# Mutating a nanobody against a molybdopterin synthase sulfur carrier

The nanobody in this study covered a patch of helix and loop on the molybdopterin synthase sulfur carrier subunit from Enterocloster. There, a phenylalanine, a leucine and a tyrosine lay among glutamines, glutamates and a histidine. All structures and binding outcomes described here were computed, and none came from an experiment.

Target sequence: MKNSIVVASPLRKFTNGESVIPVKGEQVFQVLLYLREQYPLLVETICNDDLSLKPIVTIYKDDEDISYLGGLHTELKEGERLYIVPTIAGG

Starting nanobody: QVQLQESGGGLVQPGGSLRLSCAASGSISSFDALGWYRQPPGKQREWVATIYRTGTLSYADSVKGRFAISRDNAKNTVYLQMNDLKPEDTAVYYCNAADVDVSSWGQGTQVTVSS

The two are predicted to dock like this:
């Protein structure tokens, strides 16, 4: 099963400019482990050491913030995408 | 490649307790996360609790303070202690063992909370 994660523009400096990254994992947690191997600076920037998200970013599954689902243990189905975006507090 | 089997489900009254067990066919110590999920009737499977390899615990808001996840690596078993059970806890409960490559799931055990 193959999914992708879409990285918002301010974070693309940590992905060599790539905006859509193929990932694997049945849960967001596994996707983050996969990303840590491929893009360690991205993960260090958006996550604490325990893979919990820093408050400066939000992850969506399709159109829903995962904090309203299962957080890091939100399951991914075939065809669903993750989105990493900065949490914007104003200007 | 690990096979998981849940047990300990059943019928219980509101306010009651159950302890679920998840026996693994092999070592559970190398998995990044061991967890419990549940599928309520007519709903999608939802996360309940996780114990990480580091020993850190995490719980869904709906079960915090009522449920406790634990493991015994020597017995290759994961547990879910469920206290103060409510009708909304009624579901099939699944054990999960996960690393970067694979998730292993049990077959599920039914928990029914009804008066």

Residues are numbered sequentially along each chain, without an antibody numbering scheme. In the starting model, the binder's CDR1 loop lay against target F29 and L33, CDR2 met target H73, and CDR3 stretched from target E26 to Y34. Framework residues added contacts, including a salt bridge from binder R45 to target E75. A script chose mutations in the binder, and each design was compared with the reference, the best design up to that point.

1. T50I replaced a CDR2 threonine that rested against target H73. The change seemed to hurt predicted binding. The model could not place the binder reliably, leaving no new contacts to inspect. Isoleucine is larger and lacks the hydroxyl, and either difference may have mattered.

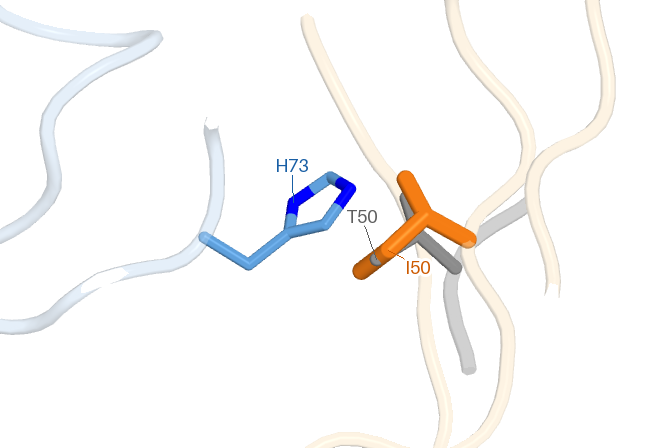
T50I is shown beside target H73, with the old side chain gray, the new one orange and the target residue blue. Dashes in these pictures mark polar contacts in a single prediction; the description keeps to bonds found in a majority of the models.

2. D99S changed a CDR3 aspartate whose backbone hydrogen-bonded to target Q30. With it introduced, the predicted verdict for binding was improvement. Serine made the same backbone bond, so the contacts did not explain the gain, though shedding a negative charge may have suited a patch bearing several glutamates. This design became the reference.

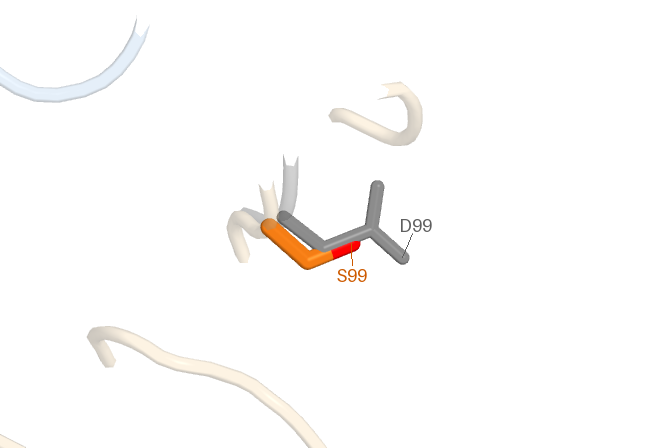
D99S is shown with no target residue close enough to draw.

3. D32W put tryptophan in place of a CDR1 aspartate that lay against target F29 and L33. For predicted binding, it was strongly detrimental. No dependable pose emerged. Hydrophobic neighbours can welcome a tryptophan, but its double ring may have needed more room than these allowed.

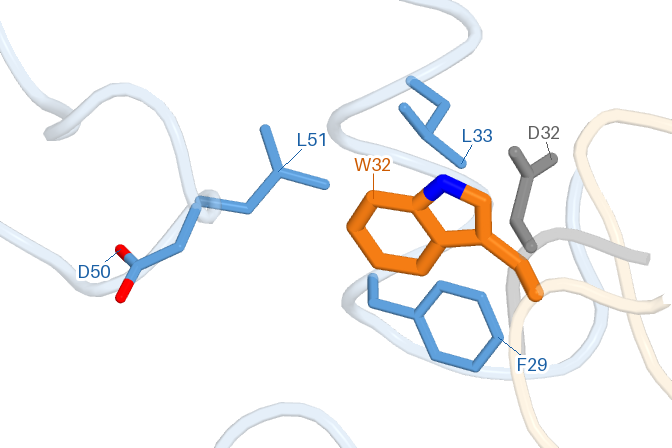
D32W is shown with target F29, L33, D50 and L51.

4. Y52F and S103A came together. In the reference, binder Y52 touched target F29 and H73 and hydrogen-bonded to the histidine, while binder S103 bonded to target E26. The pair seemed to hurt computed binding badly, and the binder's placement became uncertain. Each mutation removed a hydrogen-bonding hydroxyl, a plausible cost that could not be assigned to either alone.

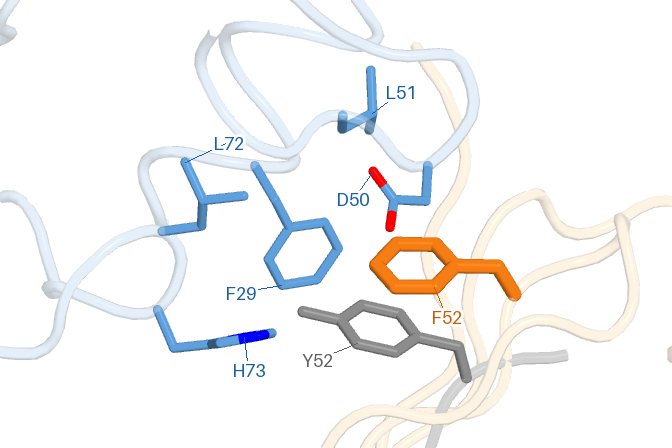
Y52F is shown with target F29, D50, L51, L72 and H73.

5. T50Y swapped the threonine beside target H73 for tyrosine. The predicted verdict was severe impairment. There was no trustworthy complex to examine, but as with isoleucine, a larger side chain may have fitted poorly against the histidine.

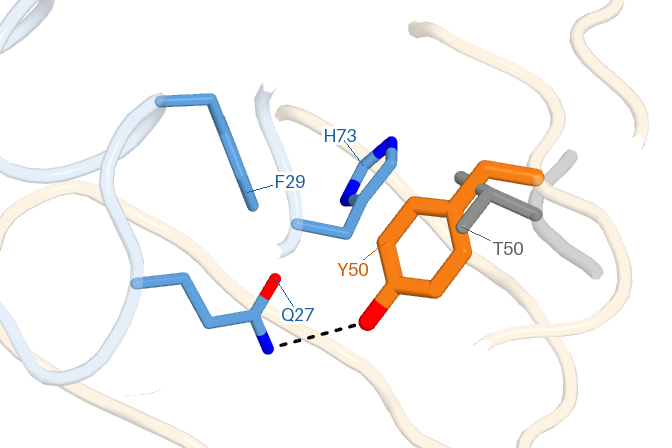
T50Y is shown with target Q27, F29 and H73.

6. A98Q lengthened a CDR3 alanine that touched target Q30. For modelled binding, it was about neutral, and the reference stayed. The glutamine hydrogen-bonded to target Q27, but binder N96 lost its own bond to that residue. Binder Y37 shifted its packing from target E75 to Q27 and H73, and binder W47 left target G70. The gains and losses may have cancelled.

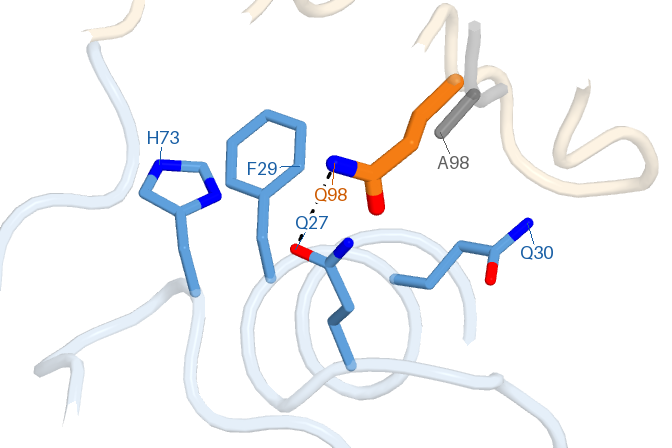
A98Q is shown with target Q27, F29, Q30 and H73.

7. A33G and S103N changed a CDR1 alanine lying against target F29 and the CDR3 serine bonded to target E26. Together they seemed to help predicted binding, and both were carried forward. The glycine only grazed target F29, whereas the asparagine hydrogen-bonded to target E26 and Q27 and contacted Q30. Binder Y37 gained a bond to the backbone of target H73, while binder W105 lost its bond to target E26. An amide that both donates and accepts hydrogen bonds probably suited this polar corner, but neither mutation was tested alone.

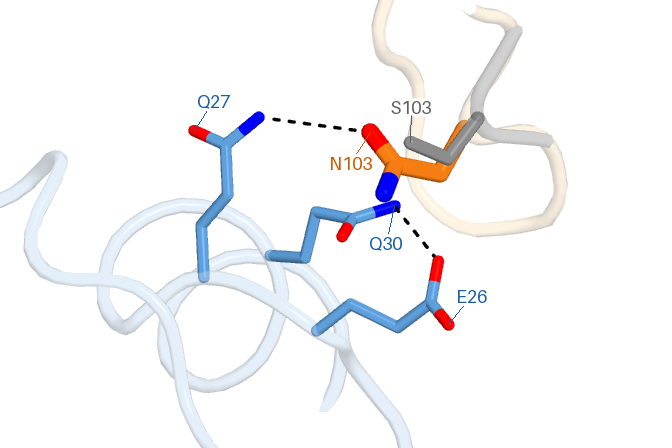
S103N is shown with target E26, Q27 and Q30.

8. T50L placed leucine where threonine met target H73. With it introduced, the computed verdict was a large impairment. The model settled on no convincing arrangement. Leucine branches differently from isoleucine, yet both fared poorly, suggesting that added hydrophobic bulk was unwelcome here.

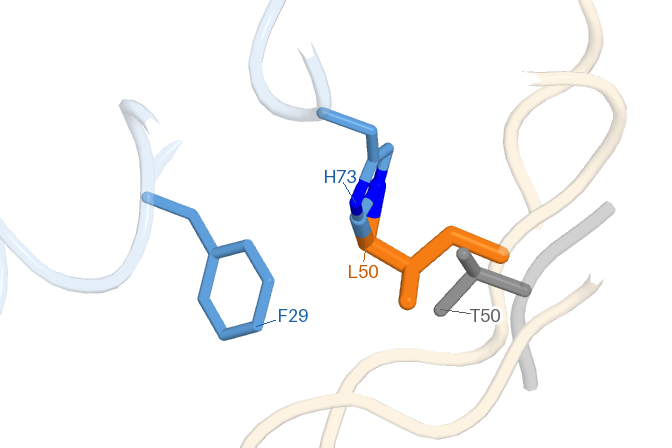
T50L is shown with target F29 and H73.

9. A98R and V100Y enlarged two CDR3 residues, the alanine next to target Q30 and a valine nestled against target L33, Y34 and E37. For predicted binding, the combination was highly detrimental. No reliable pose was found. Two bulky side chains may have crowded the helix, although either could have been responsible.

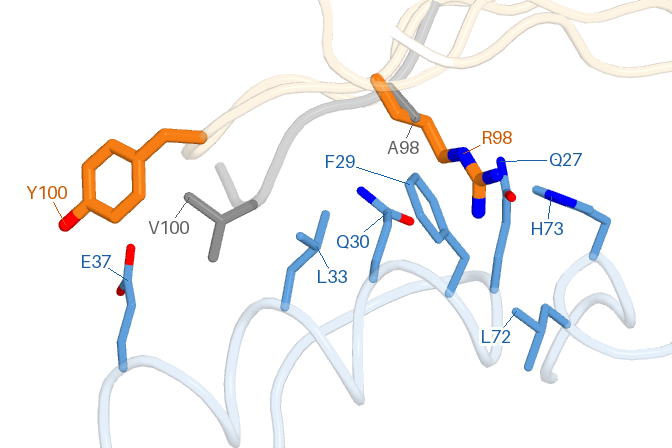
V100Y and A98R are laid onto the reference pose, with target Q27, F29, Q30, L33, E37, L72 and H73.

10. D32T and T50S altered the aspartate against target F29 and L33 and the threonine against target H73. These changes seemed to hurt modelled binding greatly. The binder's position was left unresolved, so contacts could not explain the loss or separate the two mutations.

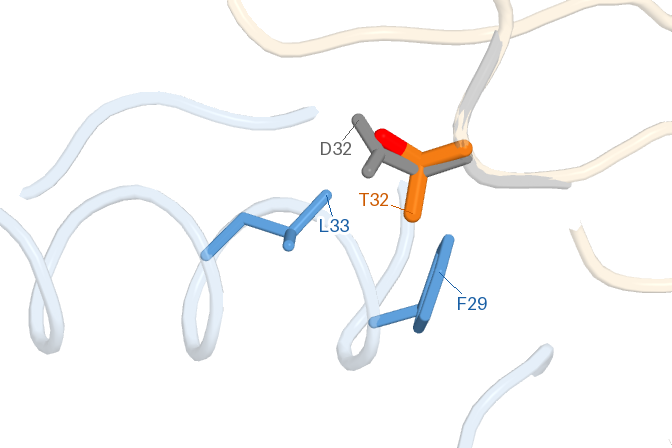
D32T is laid onto the reference pose, with target F29 and L33.

11. T50S alone removed just a methyl group from the threonine touching target H73. The predicted verdict was severe impairment. Serine scarcely reached the histidine, binder Y37 lost its bond to that residue's backbone, and binder W47 lost contact with target G70. The methyl may have helped seat this part of the binder, and its removal could have been enough to account for the previous result.

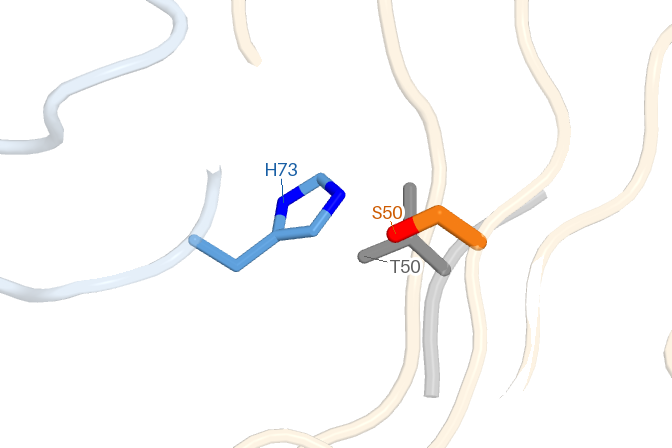
T50S is shown with target H73.

12. V100I and N103Y changed the valine against target L33, Y34 and E37 and the asparagine bonded to target E26 and Q27. For computed binding, the pair was strongly detrimental. Isoleucine kept the valine's partners. Tyrosine lay against target E26, Q27 and Q30 and bonded to target E75, but the asparagine's hydrogen bonds disappeared, as did the one from binder N96 to target Q27. Disruption of that network was a plausible cause, though the isoleucine could not be cleared.

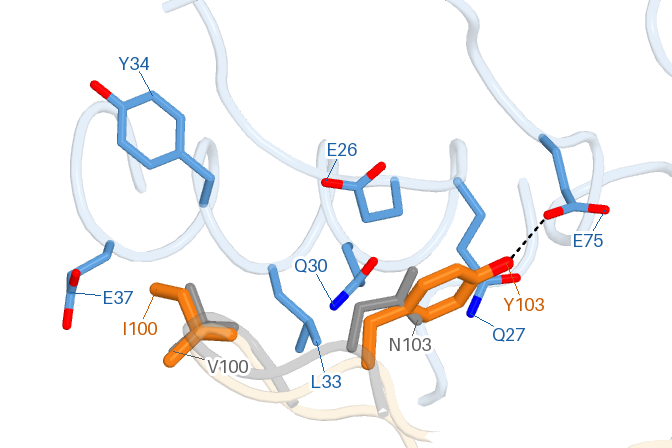
N103Y and V100I are shown with target E26, Q27, Q30, L33, Y34, E37 and E75.

13. V100S put a small polar residue where valine met target L33, Y34 and E37. The change seemed to hurt predicted binding. Serine still touched target L33 and formed a hydrogen bond to E37, but no longer packed against Y34 or E37. The new bond, competing with water, probably did not repay the lost hydrophobic contact.

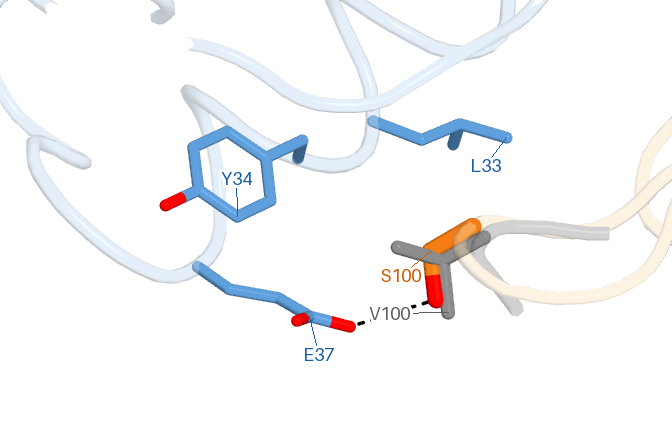
V100S is shown with target L33, Y34 and E37.

14. A98V added two methyl groups to the alanine beside target Q30. With it introduced, the modelled verdict was improvement, and this design became the reference. Valine reached target Q27 and F29 as well as Q30. Binder V100 gained a backbone bond to target Q30, while binder N103 stopped touching that residue. A compact nonpolar branch apparently filled spare room and, unlike glutamine, left the bond from binder N96 intact.

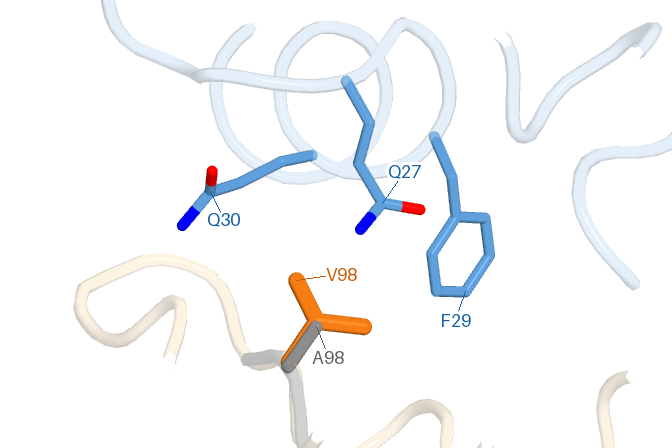
A98V is shown with target Q27, F29 and Q30.

15. T50S and S99G trimmed the threonine at target H73 and the serine whose backbone bonded to target Q30. For predicted binding, they were highly detrimental. Glycine kept the backbone bond, and this time binder S50 both touched and hydrogen-bonded to target H73. However, binder V98 lost contact with target Q27, and binder V100 with target Y34. T50S had been costly alone, so any extra penalty from glycine's flexibility remained unknown.

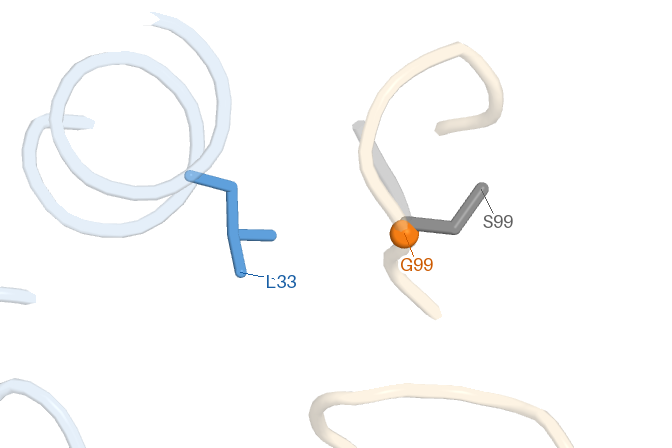
S99G is shown with target L33.

16. T50S and S99L changed the same two residues, the partners of target H73 and Q30. This pairing seemed to hurt computed binding badly. Leucine preserved the backbone bond and binder S50 again bonded to target H73, while binder V98 lost contact with target Q27. These modest shifts did not explain so large a drop, but the shared T50S was the likeliest cause.

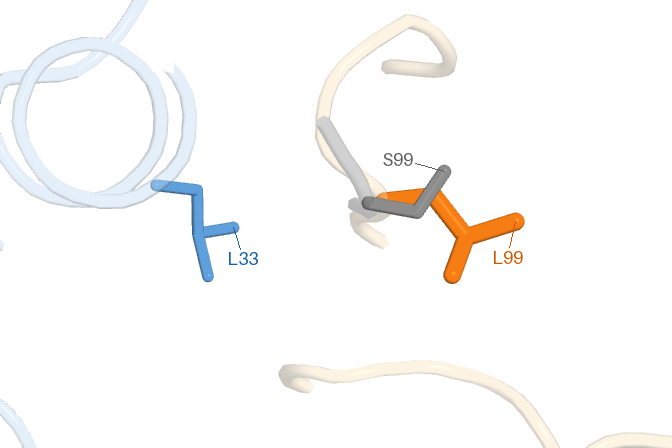
S99L is shown with target L33.

17. Y52R and S99W replaced the tyrosine against target F29 and H73 and the serine with a backbone bond to target Q30. The predicted verdict was a large impairment. The model offered no credible pose. Losing an aromatic ring beside two target rings may have mattered, as may the added bulk in CDR3.

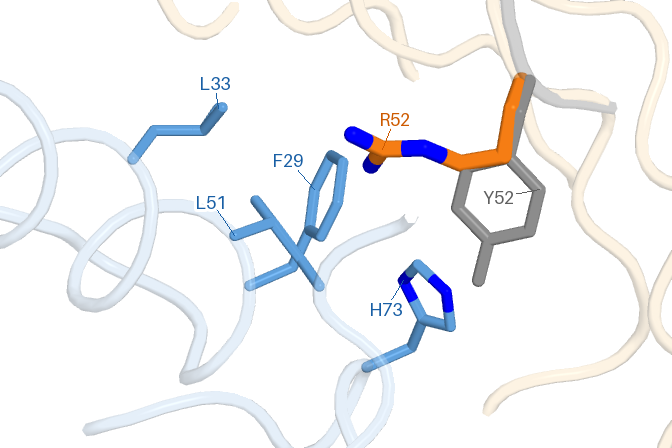
Y52R is laid onto the reference pose, with target F29, L33, L51 and H73.

18. T54S shortened a CDR2 threonine that had no consistent contact with the target. For predicted binding, it was essentially neutral, and it was not kept. Serine made no lasting contact either, which probably explained why this methyl mattered so much less than the one at binder position 50.

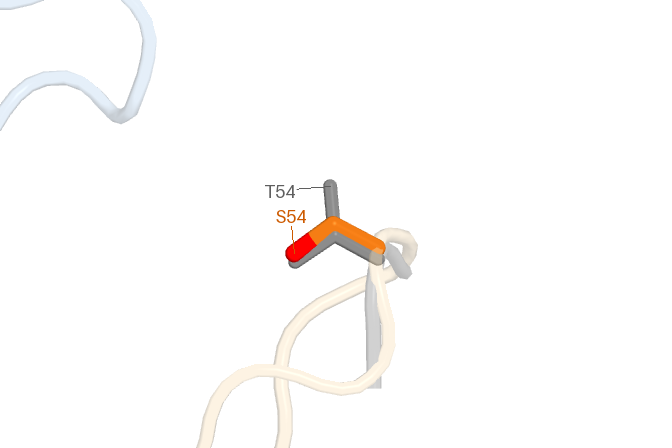
T54S is shown with no target residue close enough to draw.

The best overall was design 14, which carried A33G, A98V, D99S and S103N. Its predicted binding was far better than the starting nanobody's, and its interface was modelled with confidence.

Final nanobody: QVQLQESGGGLVQPGGSLRLSCAASGSISSFDGLGWYRQPPGKQREWVATIYRTGTLSYADSVKGRFAISRDNAKNTVYLQMNDLKPEDTAVYYCNAVSVDVNSWGQGTQVTVSS

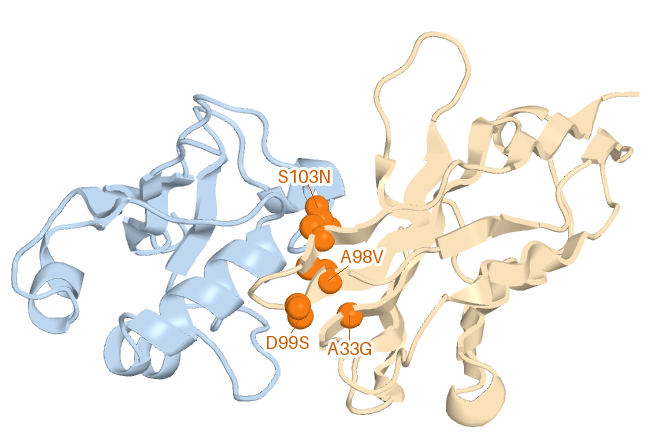
The final complex is shown with the target pale blue, the binder pale orange and the side chains that differ from the start as orange spheres.

Against this target, the predictions favored a CDR3 built from compact side chains. Valine suited binder position 98, against target Q27, F29 and Q30, and position 100, against target L33, Y34 and E37. Serine was preferred to aspartate at binder position 99, and the backbone at 99, 100 and 102 hydrogen-bonded to target Q30. Binder N96 and N103 offered amides to target Q27 and E26 respectively, although N103 was only shown to help alongside A33G.

Around target H73 and F29, the predictions favored keeping binder T50, where every larger or smaller replacement fared worse. They also supported keeping binder Y52 and D32, on thinner evidence that came mostly from paired mutations. The binder's framework residues Y37, R45, W47 and W105 covered target G70, H73 and E75, but were never varied. The changes to avoid, by these predictions, were replacing T50, introducing large aromatic residues at the interface, and trading snug hydrophobic contact for a new hydrogen bond.